The target is a DUF1488 domain-containing protein from Cupriavidus, and the sequence used here may be a single domain of it.

Target sequence: MPKSFSIHSPQPSDDGEQVYFTIEANGAKSRGHISRSALDELAGGHIGDLGEVFDKHRDQIKEAAHLKWLVNPSLDPIVLSSDDF

The binder is an antibody Fv, starting from: VH: EVQLVQSGAEVKKPGASVKVSCKASGYTFNDSPMHWVRQAPGQGLEWIGGIDPNSGLTIYRQKFQGRVTMTADTSTSTVYMELSSLRSEDTAVYYCARLVVVKIGPGKPSLRPVWGQGTLVTVSS VL: DVQVTQSPSSLSASVGDRVTITCRSSQSLLSGNGFTFLSWYLHKPGKAPQLLIYEASNRASGVPDRFSGSGSGTDFTLTISSLQPEDFATYYCMQRKTTPITFGQGTKVEIK

The predicted pose of the binder on its target:
């Protein structure tokens, strides 16, 4: 079975300051979250629906998380900020 | 047990390319990233970049961007590093390595760090 | 780039001596998760580097207990409590908090 890197199950936080997500890397699950400021930067400005921004930019978010995992594969959670884009 | 076995020494002229192989045995190849580190004579260790063997995703140190290509062949459990436009300052021992402990899932033992034996690449006119 | 700087660049010591090597990072290596992205390696000519210490203070499997690591943030120390003949080597700290992964310039330990 080929192994992969994927992210899924985004859940915006109650305070609106981040989106949590699940990482699966080669059969292992771990946690991630991305800040609202990073999502705002991906969207090109401030917007209100963090889940929608996450879904629109899922590939960029996945790649940023994947690069952090590549360097630190046991890191849990993987945290993404605007510096990671 | 767990081994990374690299291809043999190379002698190249400036401007040529070199491709070093790193074959993994004794563990699941696809469970961990692989990194390349070199040491020039009389110098310290220098990270070149890394690859996720499953996806082919790579990250390279900026000074090597455009000259280095890392690839993986999962069917042979082998990673490759190719360095082009060689210069005399590229003379070094090149190592492949799993640099850190890698957790691979519940109930499974973690993967320990391991290094290949090194490959001397000599670039001379 | 995050730079790590070792001190001293070289030292001479006798078997049985306590040896201390320091590593200073240009930025904190502590993450918000509490992880410290600092490792220590031993490297002998003709051999592959060997991990000694990971996450600043954890001995890698099979590493003798005379090796210990300490420190946090930006300042780290590798200590060899009683130097043995097999401990002649160059020692490197390595940071992996940010790319590029960077190594210190090395500390060569020689017997008097």

The prefixes H: and L: mark the antibody's heavy and light chains, each numbered sequentially. Residues without a prefix, such as H66 or L70, belong to the target.

The site centres on a helix bearing H66, L67, W69, L70 and V71, and the following loop from N72 to P77. At the start, CDR-H1 and CDR-H2 cover the helix and reach out to K3 and N26, CDR-H3 and CDR-L1 meet the loop, and CDR-L3 sits where helix and loop join. All structures and binding effects described here are computed, and however believable, none has been measured. Each mutant is made from and compared with the baseline, the best design so far.

## Mutant 1: H:S55→N

With H:S55→N, the antibody is predicted to bind more weakly. Serine at this CDR-H2 position only grazes H66, and so does asparagine. The larger amide may suit the loop less well, but the contacts do not explain the loss. Serine stays.

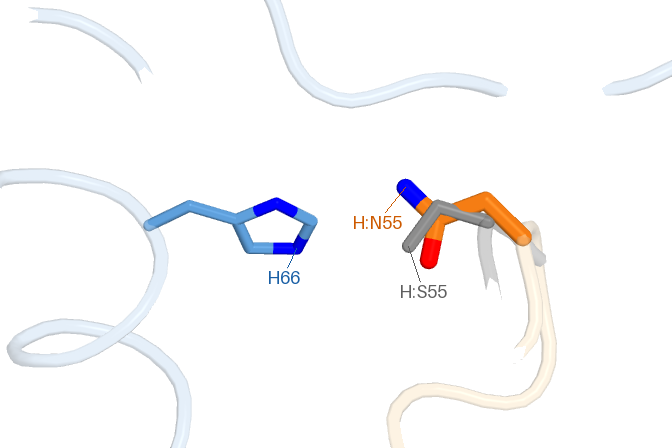
H:S55→N beside H66, with the old side chain in gray, the new one in orange and the target in blue. Dashes in these pictures mark polar contacts in a single prediction; the text goes by what most predictions agree on, which may be fewer bonds.

## Mutant 2: L:R96→N

L:R96→N leaves predicted binding about the same. In CDR-L3, arginine lies against N72 and hydrogen-bonds to it through both backbone and side chain. Asparagine keeps only the backbone bond, while L:N33 picks up contact with D76. The arginine side chain seems to bring little net benefit, and the baseline stands.

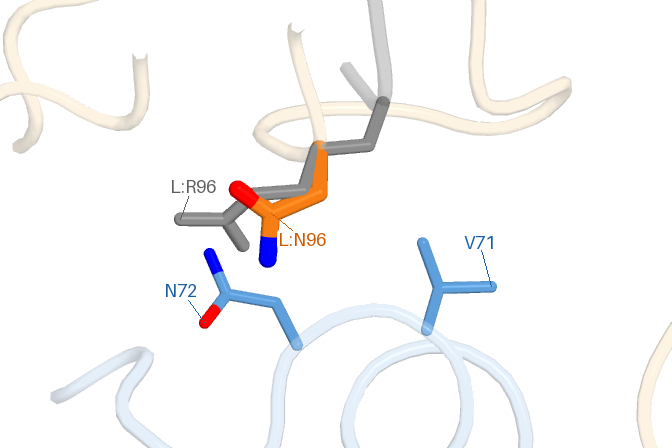
L:R96→N with target residues V71 and N72.

## Mutant 3: L:R96→S

L:R96→S is predicted neither to stabilize nor to destabilize the complex appreciably. The short serine gives up the hydrogen bonding to N72 and merely brushes V71 and N72. Interface hydrogen bonds replace bonds to water, which may be why these cost so little to lose. The mutation is not kept.

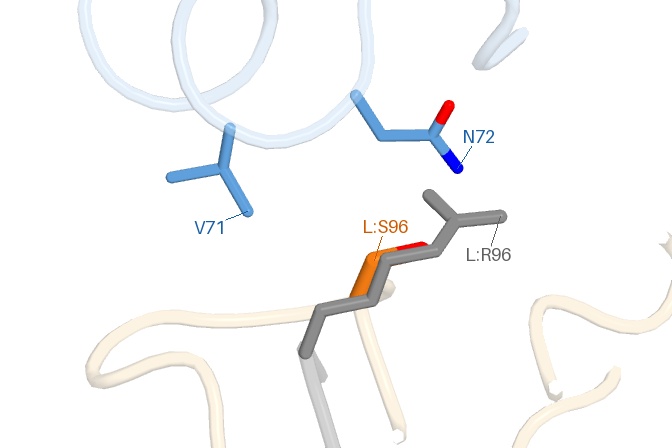
L:R96→S next to the target's V71 and N72.

## Mutant 4: L:N33→L

The L:N33→L mutant is predicted to bind about as tightly as the baseline. Asparagine and leucine both rest against P77 from CDR-L1. Swapping an amide for a hydrocarbon of similar size apparently gains nothing against this proline, so asparagine remains.

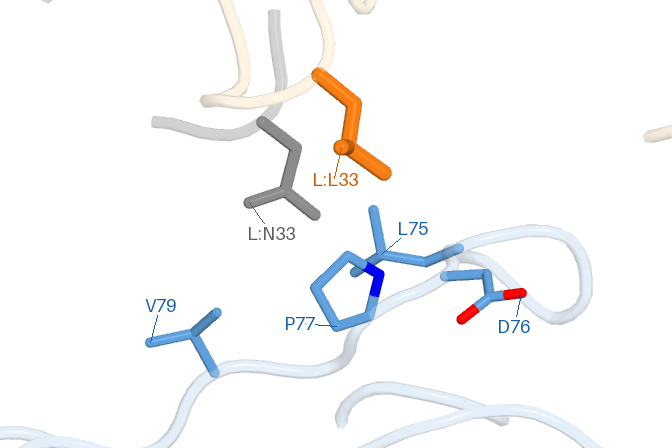
L:N33→L near L75, D76, P77 and V79 of the target.

## Mutant 5: L:T99→G

L:T99→G is predicted to stabilize the complex. Threonine in CDR-L3 presses against V71, which glycine hardly reaches. Elsewhere, H:I59 shifts from L67 to V71, L:N33 moves from P77 to D76, L:F37 gains contact with S74, and H:V101 loses its backbone hydrogen bond to S74. Removing a branched side chain, or freeing the backbone, may let the surrounding loops settle more comfortably. This mutant becomes the baseline.

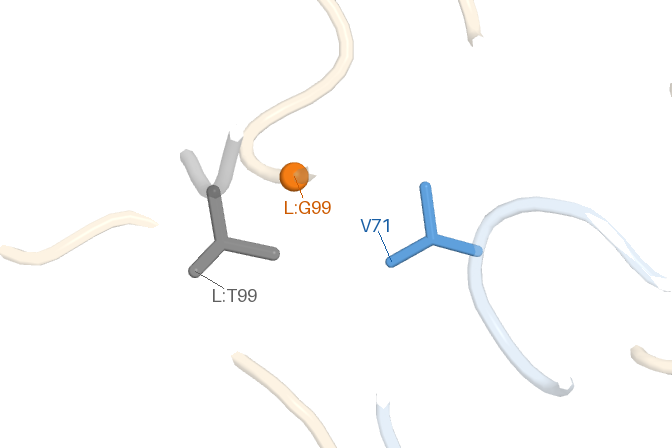
L:T99→G beside target residue V71.

## Mutant 6: L:L29→I

Predicted binding is essentially unchanged by L:L29→I. Neither leucine nor its isomer makes lasting contact with the target from this CDR-L1 position, which fits a neutral result. Leucine is retained.

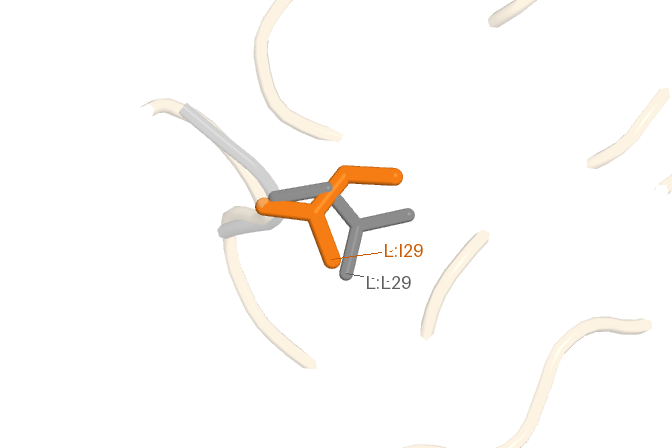
L:L29→I, with no target residue near enough to draw.

## Mutant 7: L:R96→N

Made now alongside L:G99, L:R96→N gives an antibody predicted to bind more tightly. Again the side-chain hydrogen bond to N72 goes and the backbone bond stays. H:V101 recovers its backbone bond to S74, while H:I59 leaves V71. The same mutation is neutral in the starting design, so its value appears to depend on its surroundings, perhaps on how CDR-L3 sits. L:N96 joins L:G99 in the baseline.

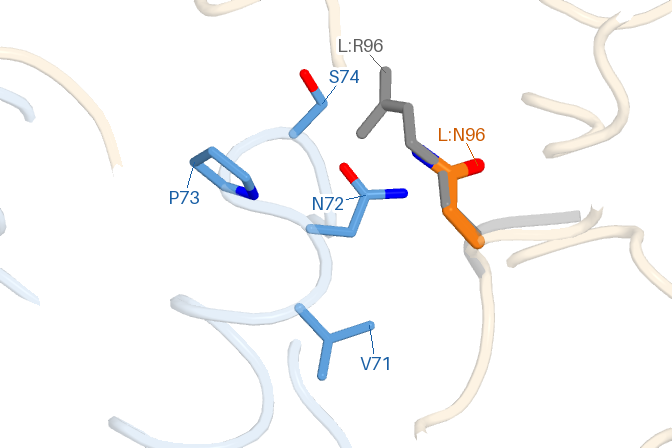
L:R96→N with the target's V71, N72, P73 and S74.

## Mutant 8: L:F35→Q

L:F35→Q makes little difference to the predicted stability of the complex. This CDR-L1 phenylalanine touches L75 in the starting design but has no persistent partner in the current baseline, and glutamine only skims S74. Hydrogen bonds appear from L:N33 to R31 and from L:N96 to the V71 backbone, while that between H:N54 and N26 disappears. These changes may offset each other, and the mutation is dropped.

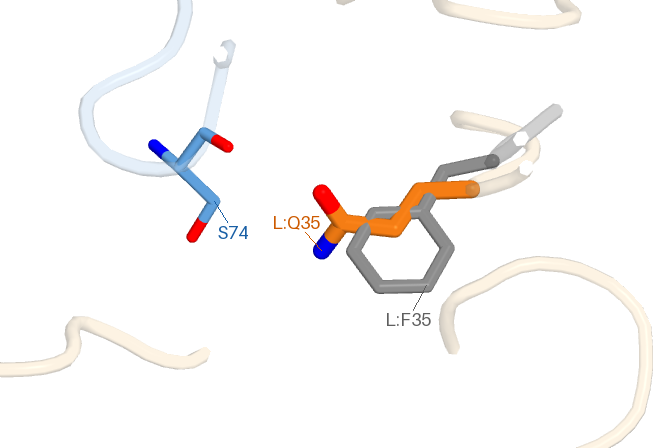
L:F35→Q near target residue S74.

## Mutant 9: H:D52→G

H:D52→G is predicted to destabilize the complex severely. Aspartate in CDR-H2 hydrogen-bonds to H66 and lies against W69, whereas glycine manages only a faint contact with L70. Its neighbours suffer too: H:H35 no longer nestles against L70, and H:N54 loses its bond to N26. A carboxylate is a good partner for a histidine ring, and this one probably helps seat the heavy chain on the helix. Aspartate stays.

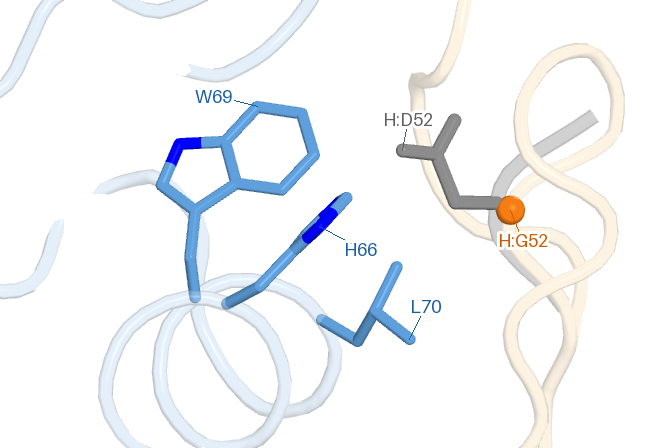
H:D52→G facing H66, W69 and L70 of the target.

## Mutant 10: H:V101→L

The antibody carrying H:V101→L is predicted to bind more weakly. Both residues hydrogen-bond to S74 through the backbone, so the contacts offer no explanation. Valine branches close to the main chain and favors extended conformations, which might help CDR-H3 hold its shape. The baseline keeps valine.

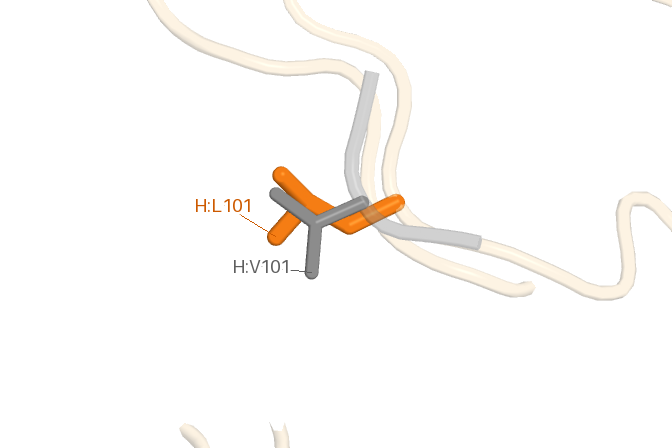
H:V101→L, with no target residue within drawing range.

## Mutant 11: H:V100→G

With H:V100→G, the Fv is predicted to bind more tightly. Valine in CDR-H3 leans on N72 and P73, while glycine has no lasting contact with the target. Elsewhere, H:N54 trades K3 for S4. Lost contact does not itself account for a gain, but valine may crowd the target loop, or glycine may permit a more relaxed backbone. H:G100 is carried forward with L:N96 and L:G99.

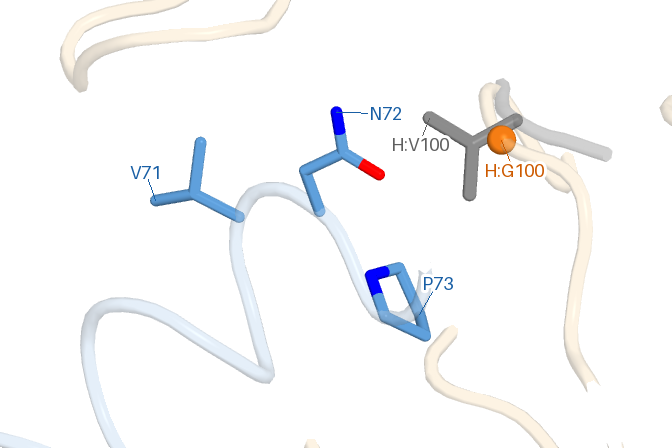
H:V100→G alongside target residues V71, N72 and P73.

## Mutant 12: H:D52→L

H:D52→L is predicted to destabilize the complex. Leucine fits against H66, W69 and L70 but cannot replace aspartate's hydrogen bond to H66. H:N30 and H:N54 lose their bonds to N26, and H:N54 leaves S4. In exchange, H:V102 reaches W69, H:I104 meets N26, and H:G105 bonds backbone to backbone with N26. The penalty is milder than with glycine, suggesting that both filling the space and offering a polar partner matter. Aspartate is retained.

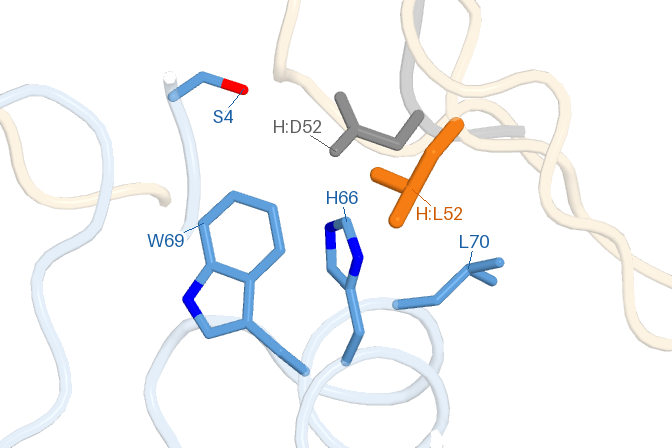
H:D52→L among the target's S4, H66, W69 and L70.

## Mutant 13: L:G99→T

The reversion L:G99→T yields a mutant predicted to bind more weakly. Both residues only graze V71 here, while H:I59 gains contact with V71 and H:N30 loses its backbone bond to N26. That H:I59 contact also appears with the favorable mutation to glycine, so it is a poor guide to the outcome. Glycine is preferred in both backgrounds, plausibly for conformational reasons, and it stays.

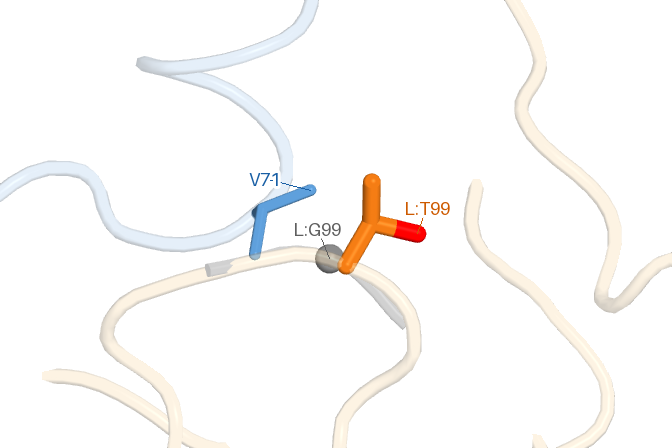
L:G99→T next to V71 of the target.

## Mutant 14: H:N30→I

H:N30→I has no clear effect on predicted binding. Asparagine in CDR-H1 bonds to N26 through its backbone, whereas isoleucine instead rests against P2. A nonpolar contact may make up for the lost polar one. The baseline is unchanged.

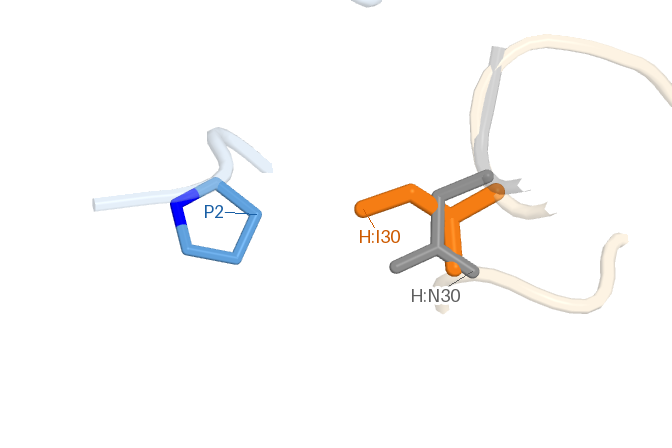
H:N30→I beside target residue P2.

## Mutant 15: H:N54→S

The complex is predicted to be about equally stable with H:N54→S. Asparagine in CDR-H2 touches S4 and hydrogen-bonds to N26. Serine bonds to the K3 backbone instead, and the link from H:N30 to N26 also goes. This part of the site seems to accept alternative polar arrangements. Asparagine remains.

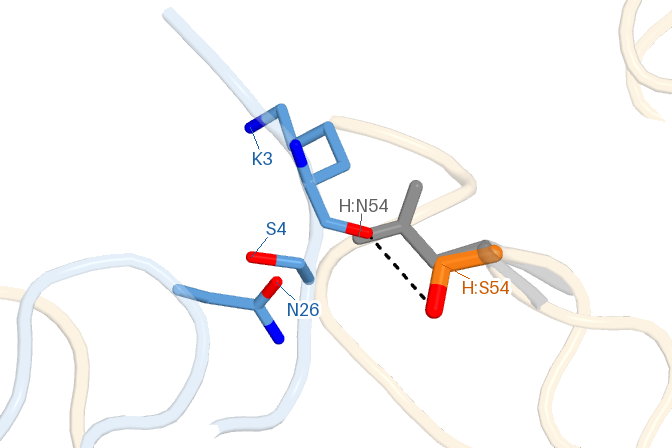
H:N54→S with the target's K3, S4 and N26.

## Mutant 16: L:N96→R

Restoring arginine with L:N96→R leaves predicted binding much as it is. Arginine keeps the backbone bond to N72, lies along that residue and bonds to the V71 backbone. The backbone bond to S74 passes from H:V101 to H:V102, H:V101 meets P73, H:I59 replaces H:H35 against V71, and H:N54 leaves S4. Asparagine's earlier advantage is not evident with H:G100 present, another sign that context matters here. The baseline keeps L:N96.

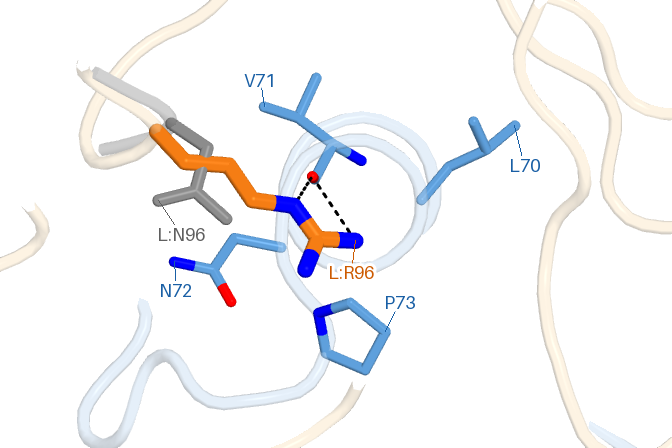
L:N96→R near target residues L70, V71, N72 and P73.

## Mutant 17: H:P33→M

The H:P33→M mutant is predicted to bind far more weakly. Proline in CDR-H1 nestles among W69, L70 and P73, whereas methionine contacts L70 and V71, and the antibody shifts on the target. H:H35 loses its hydrogen bond to the L70 backbone, and H:N30 and H:D31 lose theirs to N26. New contacts of H:L57 with E63, L:G32 with D76 and L:K97 with L75 do not compensate. The patch probably needs proline's compact, rigid shape as well as its nonpolar surface, and proline stays.

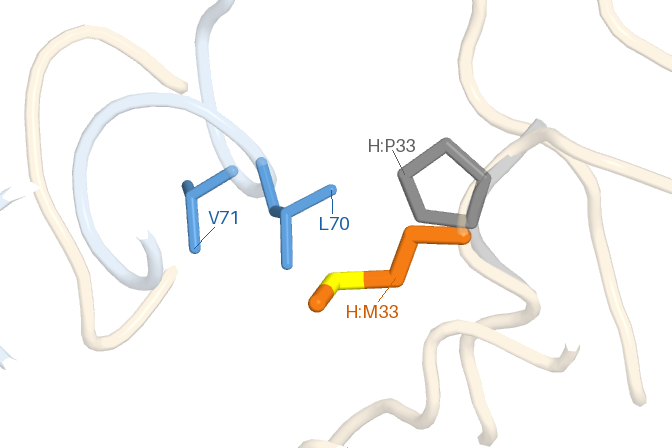
H:P33→M with the target's L70 and V71, the old binder superimposed on the new pose.

## The final design and what the target wants

The best design overall is L:T99→G + L:R96→N + H:V100→G. It is predicted to bind far more tightly than the start, and its interface is modelled with confidence.

Final sequence: VH: EVQLVQSGAEVKKPGASVKVSCKASGYTFNDSPMHWVRQAPGQGLEWIGGIDPNSGLTIYRQKFQGRVTMTADTSTSTVYMELSSLRSEDTAVYYCARLGVVKIGPGKPSLRPVWGQGTLVTVSS VL: DVQVTQSPSSLSASVGDRVTITCRSSQSLLSGNGFTFLSWYLHKPGKAPQLLIYEASNRASGVPDRFSGSGSGTDFTLTISSLQPEDFATYYCMQNKTGPITFGQGTKVEIK

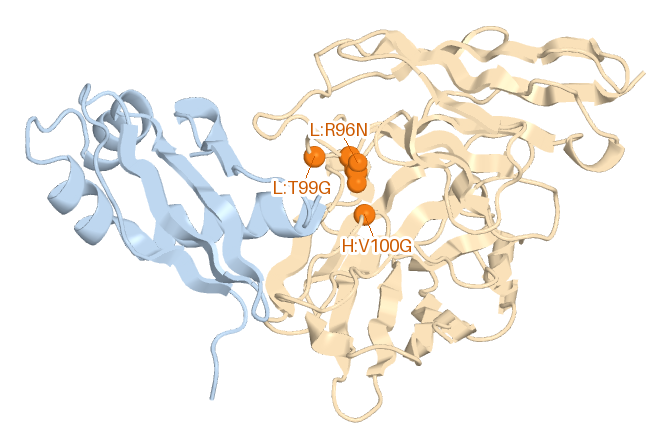
The final complex, with the target in pale blue, the binder in pale orange and side chains that differ from the start as orange spheres.

The predictions favor a close heavy-chain fit on the helix, with compact H:P33 against W69, L70 and P73, and short, polar H:D52 bonding to H66. Around them, H:H35 bonds to the L70 backbone, and nonpolar H:L57, H:I59 and L:I101 cover the helix surface. The target loop is held by nonpolar H:V102, aromatic L:F37, and backbone hydrogen bonds from H:V101 to S74, L:N96 to N72 and L:N33 to D76. Most of these supporting positions are never mutated, so their roles rest on modelled contacts alone.

Near the junction of helix and loop, the predictions favor glycine over the branched residues tried at L:99 and H:100, although H:101 does better with valine than leucine. Asparagine at L:96 helps in only one background. H:30, H:54, L:29, L:33 and L:35 tolerate the substitutions tried, without gain.

The changes predicted to be most costly are a long side chain in place of H:P33 and removal of the H:D52 side chain. Leucine at H:52 and asparagine at H:55 are also best avoided. In these models, preserving the fit on the helix and leaving room beside V71 and P73 appear to count for more than simply adding contacts.